# Substitutions in a nanobody designed against CutA1

The target is CutA1, a bacterial divalent ion tolerance protein.

Target sequence: MVVLTTTDSEDVAAELASGLVAAGLAACVQIGGPVRSLYRWEGEVKDEREWQLWIKTTYERLPEVNRHIEREHPYEVPEVLALPVLAGSEAYLDWVSEQTAR

Starting nanobody, numbered sequentially along the chain: EVQLAESGGGLVEPGGSLRLSCAASGRSIKWIDMGWGRQAPGKQRELVATITKDGSTNYVDSVKGRFTISRDNAKNTVYLQMNSLKPEDTAVYYCNANILINRADSYNSWGQGTQVTVSS

Predicted structure:
């Protein structure tokens, strides 16, 4: 399972990523960016810089990943999307499971 | 949701000092801009001191040099050190958190307040 979230600061992204890995909630977190985020707000198109977190975890840990983000993310309603992994290498998926096991 | 609980208010003589504390719960304040506001009798609430997530501070002129805001993110707590208190500082003091809902929206969350009375 991959969980995607974004922040407006690389430092925040690094803290969130570190916390998830240290708590055993993610096997790996990749931080991508900066990316440009374009969206309409109050009649204007905004063009903002953000950093993406790609959180490699399992369905079983998803509630705890969500709670961690809820507590630690700067936004009250952050972008958080959970994507199922259709397929992957068996060894890598096993490693993700081992690193997030209770 | 963040919950804010103020303490440390009381009665003090002019020229005295008090230290207010604001204990936050429910969310980490590490990435949240915090502040202290006050509401005197018959007046609207006003922010008097703010501290950003990065530690930058700002004060209204009436309290500059007398009040110091600080934060301890490990304890999830914000402080207001009030020195050289004057009768006009008498008010209910409220902890403030500027909560970002998302990148575009925010609101201010306020605690229940603690009374500070400076008797002449």
């Amino acid at each position: 399972m991959v969980v995607l979230t974004t922040t407006d600061s690389e430092d925040v992204a690094a803290e969130l990523a570190s916390g998830l890995v240290a708590a055993g909630l993610a096997a790996c977190v990749q931080i991508g960016g900066p990316v440009r985020s374009l969206y309409r707000w109050e009649g204007e198109v905004k063009d903002e810089r953000e950093w993406q977190l790609w959180i490699k975890t399992t369905y079983e840990r998803l509630p705890e990943v969500n709670r961690h983000i809820e507590r630690e993310h700067p936004y009250e309603v952050p972008e958080v999307l959970a994507l199922p992994v259709l397929a992957g290498s068996e060894a890598y998926l096993d490693w993700v499971s081992e690193q997030t096991a209770r | 949701e963040v919950q804010l609980a103020e303490s440390g208010g009381g009665l003090v003589e002019p020229g005295g000092s008090l230290r207010l504390s604001c204990a936050a719960s429910g969310r980490s304040i590490k990435w949240i801009d915090m502040g202290w506001g006050r509401q005197a009798p018959g007046k609207q609430r006003e922010l008097v001191a703010t501290i950003t997530k990065d530690g930058s501070t700002n004060y209204v002129d009436s309290v500059k040099g007398r009040f110091t805001i600080s934060r301890d993110n490990a304890k999830n707590t914000v402080y207001l050190q009030m020195n050289s208190l004057k009768p006009e500082d008498t008010a209910v003091y409220y902890c403030n958190a500027n909560i970002l809902i998302n990148r575009a929206d925010s609101y201010n969350s306020w605690g229940q307040g603690t009374q500070v009375t400076v008797s002449s």

All structures and binding effects described here are computed predictions, and none has been measured.

## CDR1 and CDR3 at the target's H73–V77 loop

In CDR1, the binder's R27 hydrogen-bonds to the backbone of target H73 and P74 and rests against E76. What does R27L do?

Prediction: Predicted affinity falls sharply, so the starting design remains the parent, the best design so far and the basis of each new mutant. The mutant cannot be placed reliably on the target, plausibly because leucine's side chain cannot donate hydrogen bonds.

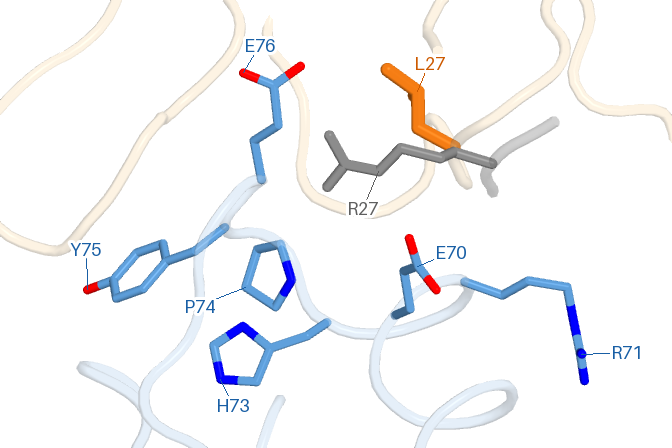
R27L beside target H73, P74 and E76, with the old side chain gray, the new one orange and target residues blue. The close-ups each come from a single predicted structure, whose polar contacts are dashed; the discussion ignores those that don't recur across predictions.

The binder's W31 lies against target V12, E15 and P74, while its R103, in CDR3, contacts target Y39 and Y75 and forms a salt bridge with E50. How does W31M+R103L fare?

Prediction: This mutant is a far poorer predicted binder, with no dependable binding geometry. Losing the broad ring, the positive charge or both could be responsible.

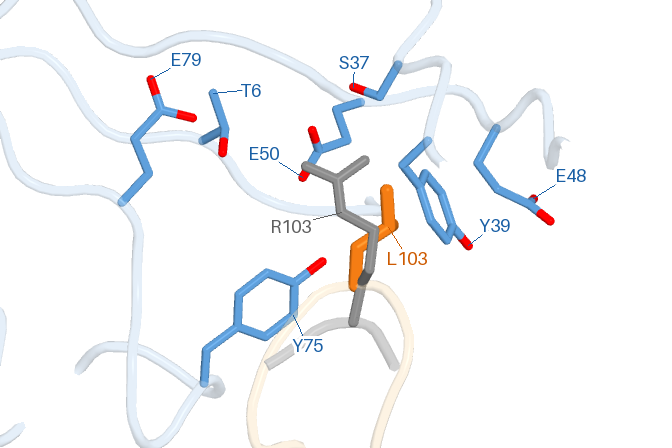
R103L among target residues including Y39, E48, E50 and Y75.

Binder S28 shares a backbone hydrogen bond with target R71, and binder Y107 leans on and hydrogen-bonds to target E76. What follows from S28N+Y107V?

Prediction: The mutant comes out behind in the prediction, and its placement is uncertain. Valine cannot reproduce tyrosine's side-chain hydrogen bond, although S28N may also contribute.

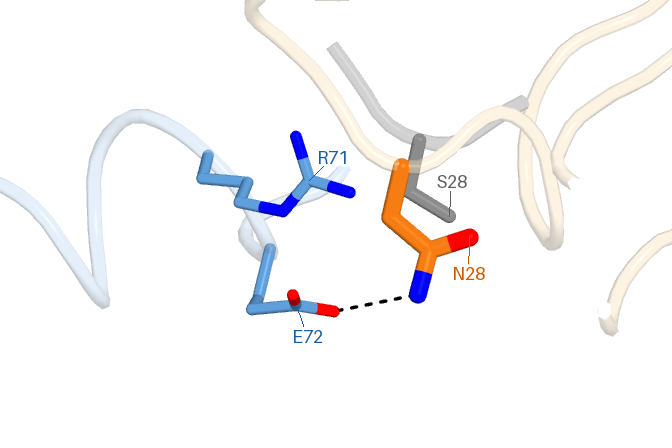
S28N next to target R71 and E72.

## CDR3 along target Y75

Binder N102 only grazes target Y75 and V77. What is the effect of N102W?

Prediction: Predicted affinity is about the same, and the parent stays. The tryptophan settles against target Y39, W41 and Y75, but binder A104 loses its contact with W41, so the gain and loss may cancel.

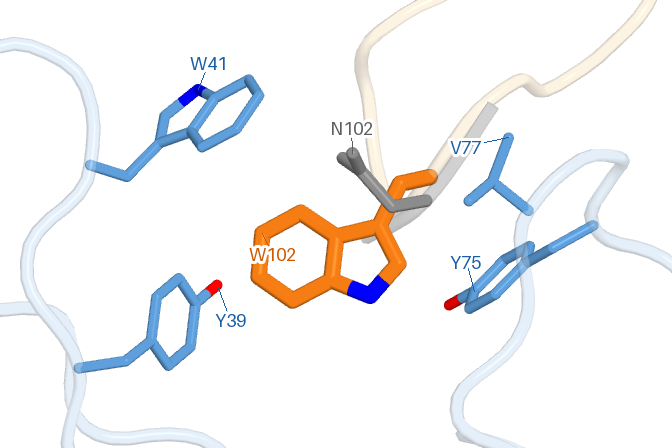
N102W with target Y39, W41, Y75 and V77.

Binder S28 and L100 make backbone-to-backbone hydrogen bonds with target R71 and E76, respectively, and L100 also touches target Y75. Where does S28A+L100S stand?

Prediction: It is roughly level with the parent and is not carried forward. The backbone bonds and Y75 contact persist, A28 rests on target R71, and binder R103 gains a salt bridge to target E48. These positions probably tolerate small residues because their hydrogen bonds use the main chain.

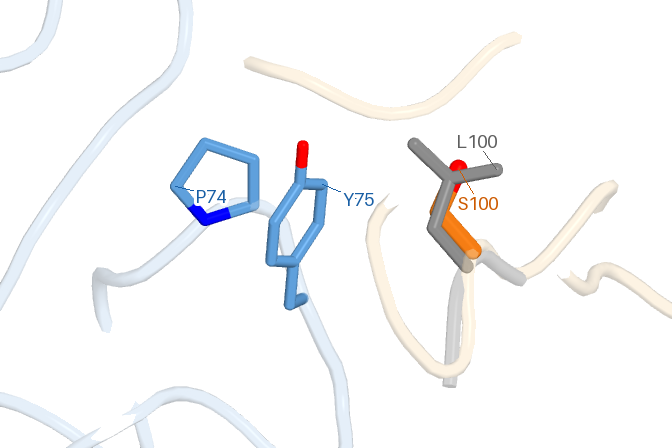
L100S beside target P74 and Y75.

## Target E76 and the surface around P74

Binder Y107 both contacts and hydrogen-bonds to target E76. What happens with Y107F, which removes only the hydroxyl?

Prediction: Predicted affinity falls. The ring still touches E76, but the hydrogen bond is gone, and a new salt bridge from binder R27 to E76 does not compensate. This suggests that the carboxylate favors a donor at position 107.

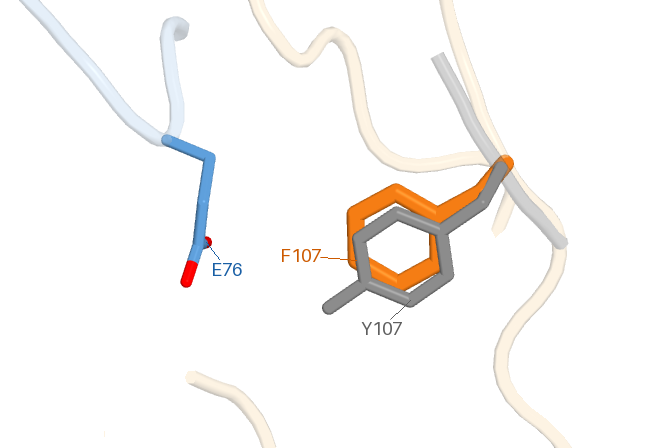
Y107F next to target E76.

Binder W31 covers target P74 and the helix residues V12 and E15. How does W31K compare with the parent?

Prediction: It comes out far behind in the prediction, with no trustworthy bound arrangement. Lysine could in principle pair with E15, but its thin, charged side chain probably cannot replace a flat ring over valine and proline.

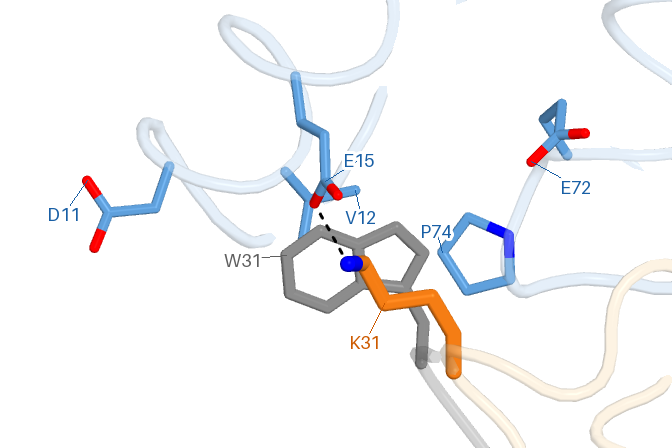
W31K near target V12, E15 and P74.

Binder R27 bonds to the backbone of target H73 and P74, binder Y107 bonds to target E76, and both touch E76. What does R27K+Y107N do?

Prediction: The result is a poorer predicted binder whose contacts cannot be assigned reliably. Lysine keeps the charge but lacks arginine's forked donor group, and asparagine has less reach than tyrosine. Either could matter.

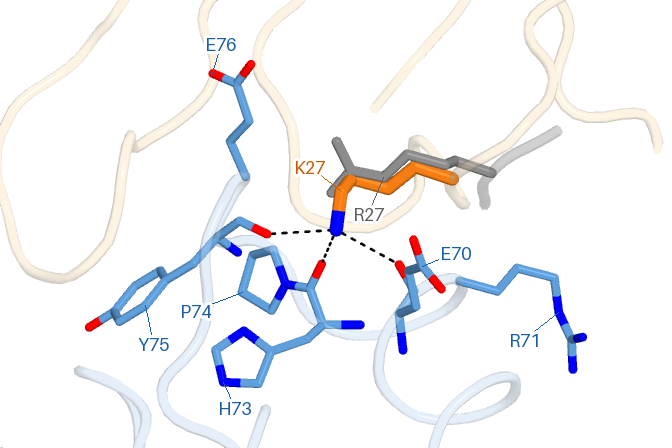
R27K with target residues including H73, P74 and E76.

Binder I101 touches target V77 and forms backbone hydrogen bonds with E76 and V77, while binder Y107 engages E76 through its side chain. How does I101V+Y107H fare?

Prediction: Predicted affinity hardly moves, and the parent is retained. Valine keeps the backbone bonds and histidine hydrogen-bonds to E76, though neither retains the old packing. Together with Y107F, this suggests that the hydrogen bond matters more than packing at 107.

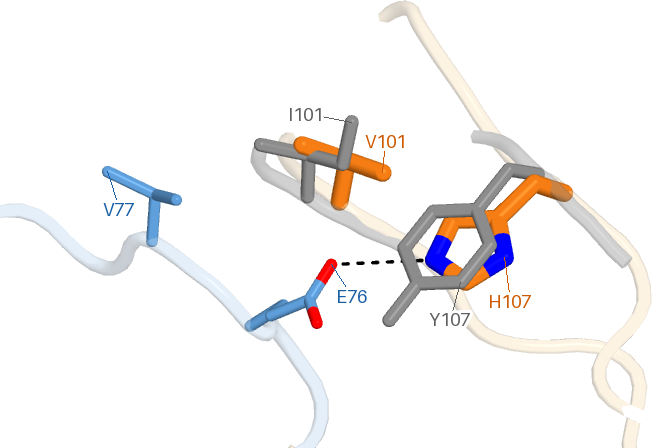
I101V+Y107H beside target E76 and V77.

Binder R27 reaches the backbone of both H73 and P74 on the target. What comes of placing an aromatic donor there with R27Y?

Prediction: The mutant is a poorer predicted binder. Tyrosine keeps the P74 bond and the contact with target E76 but misses H73, and binder S28 loses its bond to target R71. These losses apparently outweigh new contacts from binder L100 to target P74 and binder R103 to target T6.

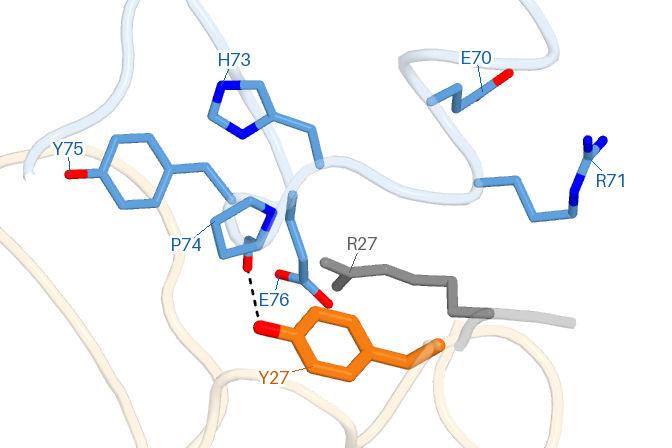
R27Y near target R71, H73, P74 and E76.

## CDR3 between target W41 and the H73–V77 loop

Binder D105 sits against W41, on a target strand. What is the effect of lengthening it with D105E?

Prediction: Predicted affinity rises, and this mutant becomes the parent. Glutamate touches the same W41, so the contacts do not explain the gain, though the extra methylene may allow a more comfortable fit.

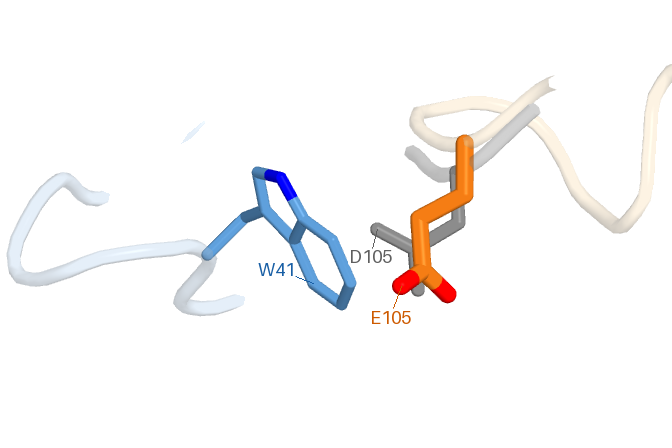
D105E beside target W41.

Binder L100 touches target Y75 and bonds to the E76 backbone, while binder N102 brushes target W41, Y75 and V77. What does L100P+N102D do?

Prediction: Predicted affinity drops steeply. Proline keeps leucine's contacts and aspartate still skims W41 and Y75, leaving no clear explanation in the contacts. Proline may strain the loop, or the added negative charge may suit this acidic region poorly.

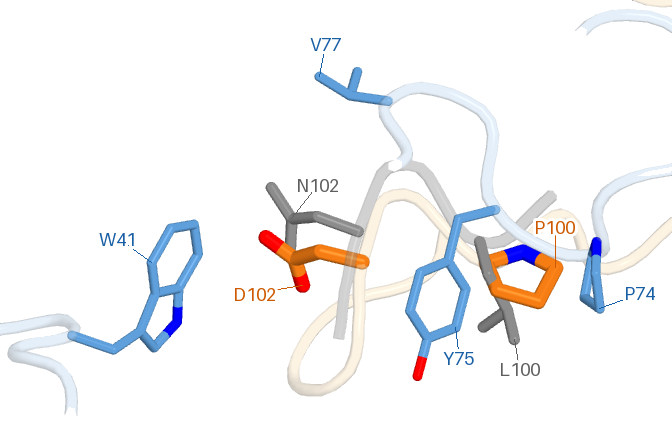
L100P+N102D with target W41, P74, Y75 and V77.

Binder L100 lies along target Y75 and the E76 backbone, and binder A104 touches only target W41. How does L100N+A104H compare?

Prediction: It comes out ahead in the prediction, and both substitutions enter the parent. Asparagine preserves leucine's contacts. Histidine hydrogen-bonds to target Y39 and nestles against Y39, W41 and K46, while binder R103 gives up its Y39 contact. A polar ring plausibly suits this aromatic patch, but this mutant alone cannot apportion the gain.

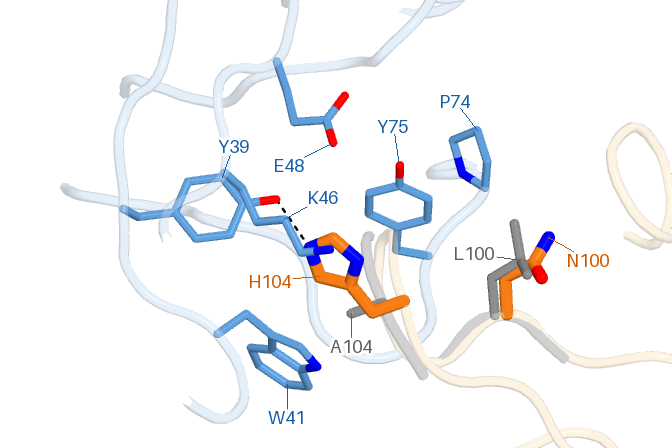
L100N+A104H among target Y39, W41, K46 and Y75.

Binder K53, in CDR2, has no lasting target contact, and binder N100 meets target Y75 and the E76 backbone. What happens with K53H+N100L?

Prediction: The mutant is about as good a predicted binder as the parent, which stays. H53 also lacks a stable contact, and leucine does what asparagine does. This points to A104H as the likelier source of the preceding gain, provided K53H masks nothing.

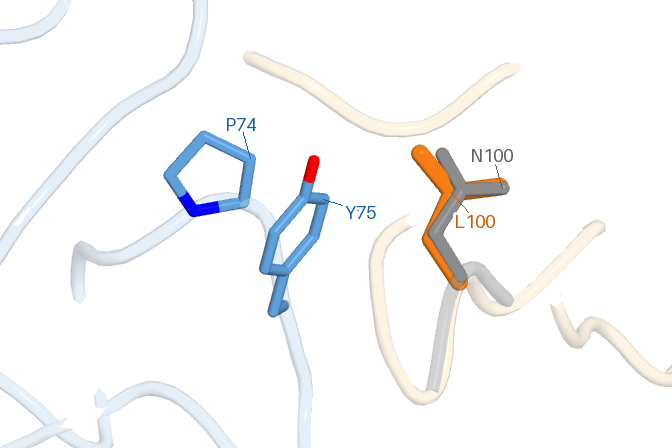
N100L next to target P74 and Y75.

Binder N102 lightly meets target W41, Y75 and V77, and binder Y107 hydrogen-bonds to target E76. Where does N102R+Y107N stand?

Prediction: It falls far behind in the prediction. Arginine makes only glancing contact, and N107 loses steady contact with the target. Binder R27 loses its bond to target P74 and its packing on E76, while binder H104 trades contact with target K46 for a bond to E48. Disruption around E76 is a likely contributor, though the substitutions are not separated.

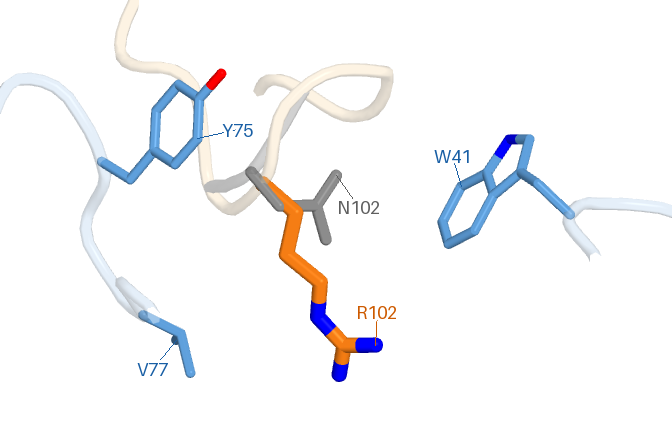
N102R near target W41, Y75 and V77.

## Target glutamates E15, E48 and E76

In CDR1, binder G26 just reaches target R71, and binder K30 forms a salt bridge with target E15. What does G26A+K30R do?

Prediction: This mutant is a better predicted binder and becomes the parent. Alanine still only brushes R71 and arginine keeps the salt bridge, so the contacts leave the gain unexplained. Alanine may steady the loop, or arginine may meet the carboxylate with better geometry.

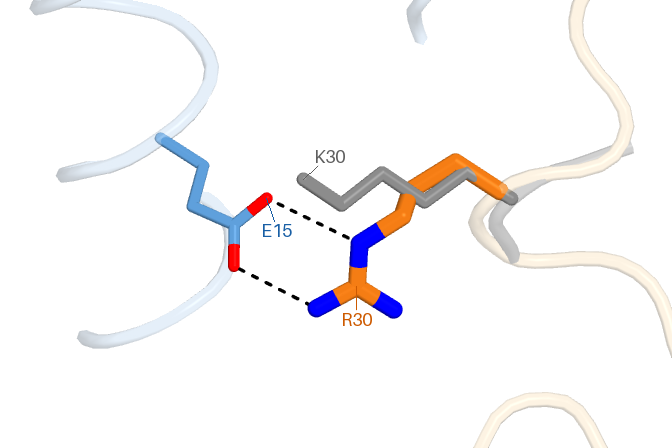
K30R beside target E15.

Binder I99 rests on target E76. Binder R103 now forms a salt bridge with target E48, bonds to the R49 backbone and touches Y75. How does I99Y+R103G fare?

Prediction: Predicted affinity falls greatly, and no reliable complex emerges. Glycine removes the whole arginine side chain and may loosen CDR3, while tyrosine may crowd E76.

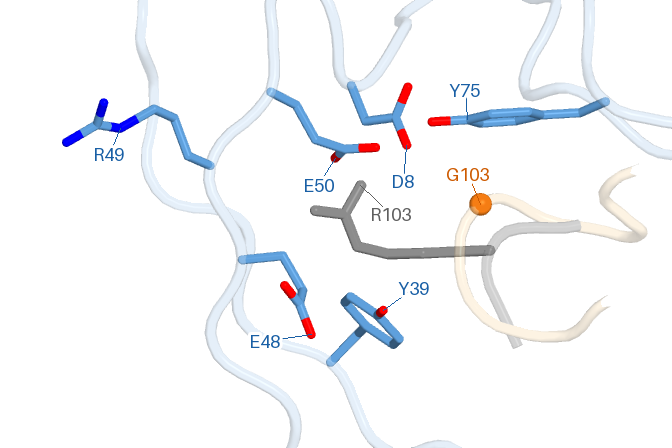
R103G among target residues including E48, R49, E50 and Y75.

Binder Y107 presents its ring and hydroxyl to target E76. What follows from Y107S, which puts a hydroxyl on a short side chain?

Prediction: The mutant comes out behind the parent in the prediction. Serine makes no consistent target contact, probably because its hydroxyl cannot reach E76.

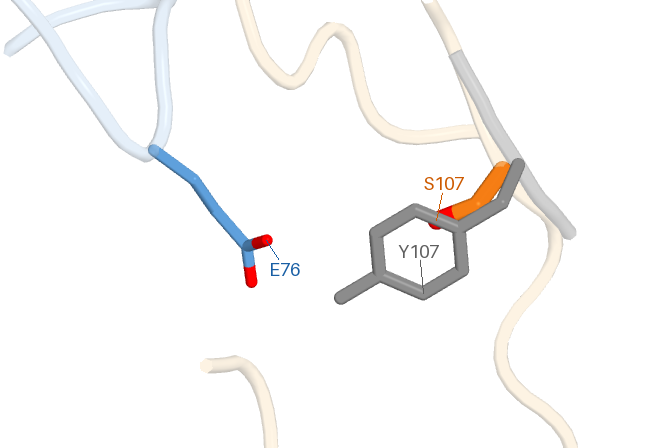
Y107S next to target E76.

## What CutA1 wants from a binder

The best design overall carries G26A+K30R+L100N+A104H+D105E. It is a far better predicted binder than the starting nanobody, and its interface is modelled with confidence.

Final sequence: EVQLAESGGGLVEPGGSLRLSCAASARSIRWIDMGWGRQAPGKQRELVATITKDGSTNYVDSVKGRFTISRDNAKNTVYLQMNSLKPEDTAVYYCNANININRHESYNSWGQGTQVTVSS

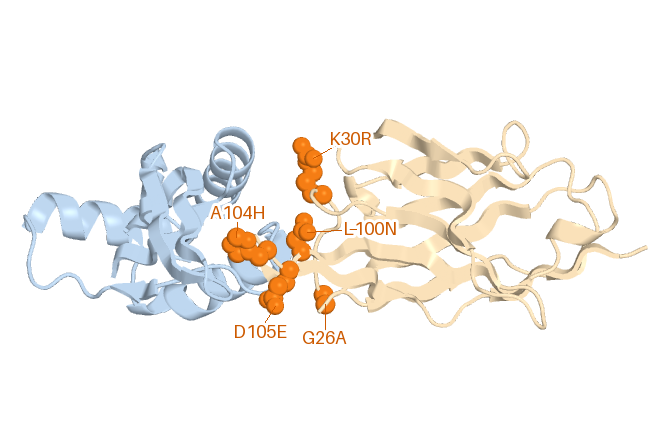
The final complex, with the target pale blue, the binder pale orange and side chains that differ from the start as orange spheres.

The predictions favor a binder that holds the target's H73–V77 loop with both CDR1 and CDR3. Binder position 27 does best with arginine, which bonds to the loop's backbone. Position 107 favors a donor that reaches target E76, such as tyrosine or, apparently, histidine. Binder positions 28, 100 and 101 bond through their backbones and allow some variety: serine or alanine at 28, leucine, serine or asparagine at 100, and isoleucine or valine at 101.

Around that core, the predictions favor tryptophan at binder position 31 over target V12 and P74, a basic residue at 30 facing target E15, and arginine at 103 near target E48 and E50. Histidine at 104 suits the target's Y39 and W41, and glutamate is preferred to aspartate at 105.

The predictions disfavor leucine or tyrosine at binder position 27, lysine at 31, and residues at 107 that are short or cannot donate a hydrogen bond. Proline at 100, a charge at 102, tyrosine at 99 and loss of R103 also look risky, although each appears only alongside another substitution.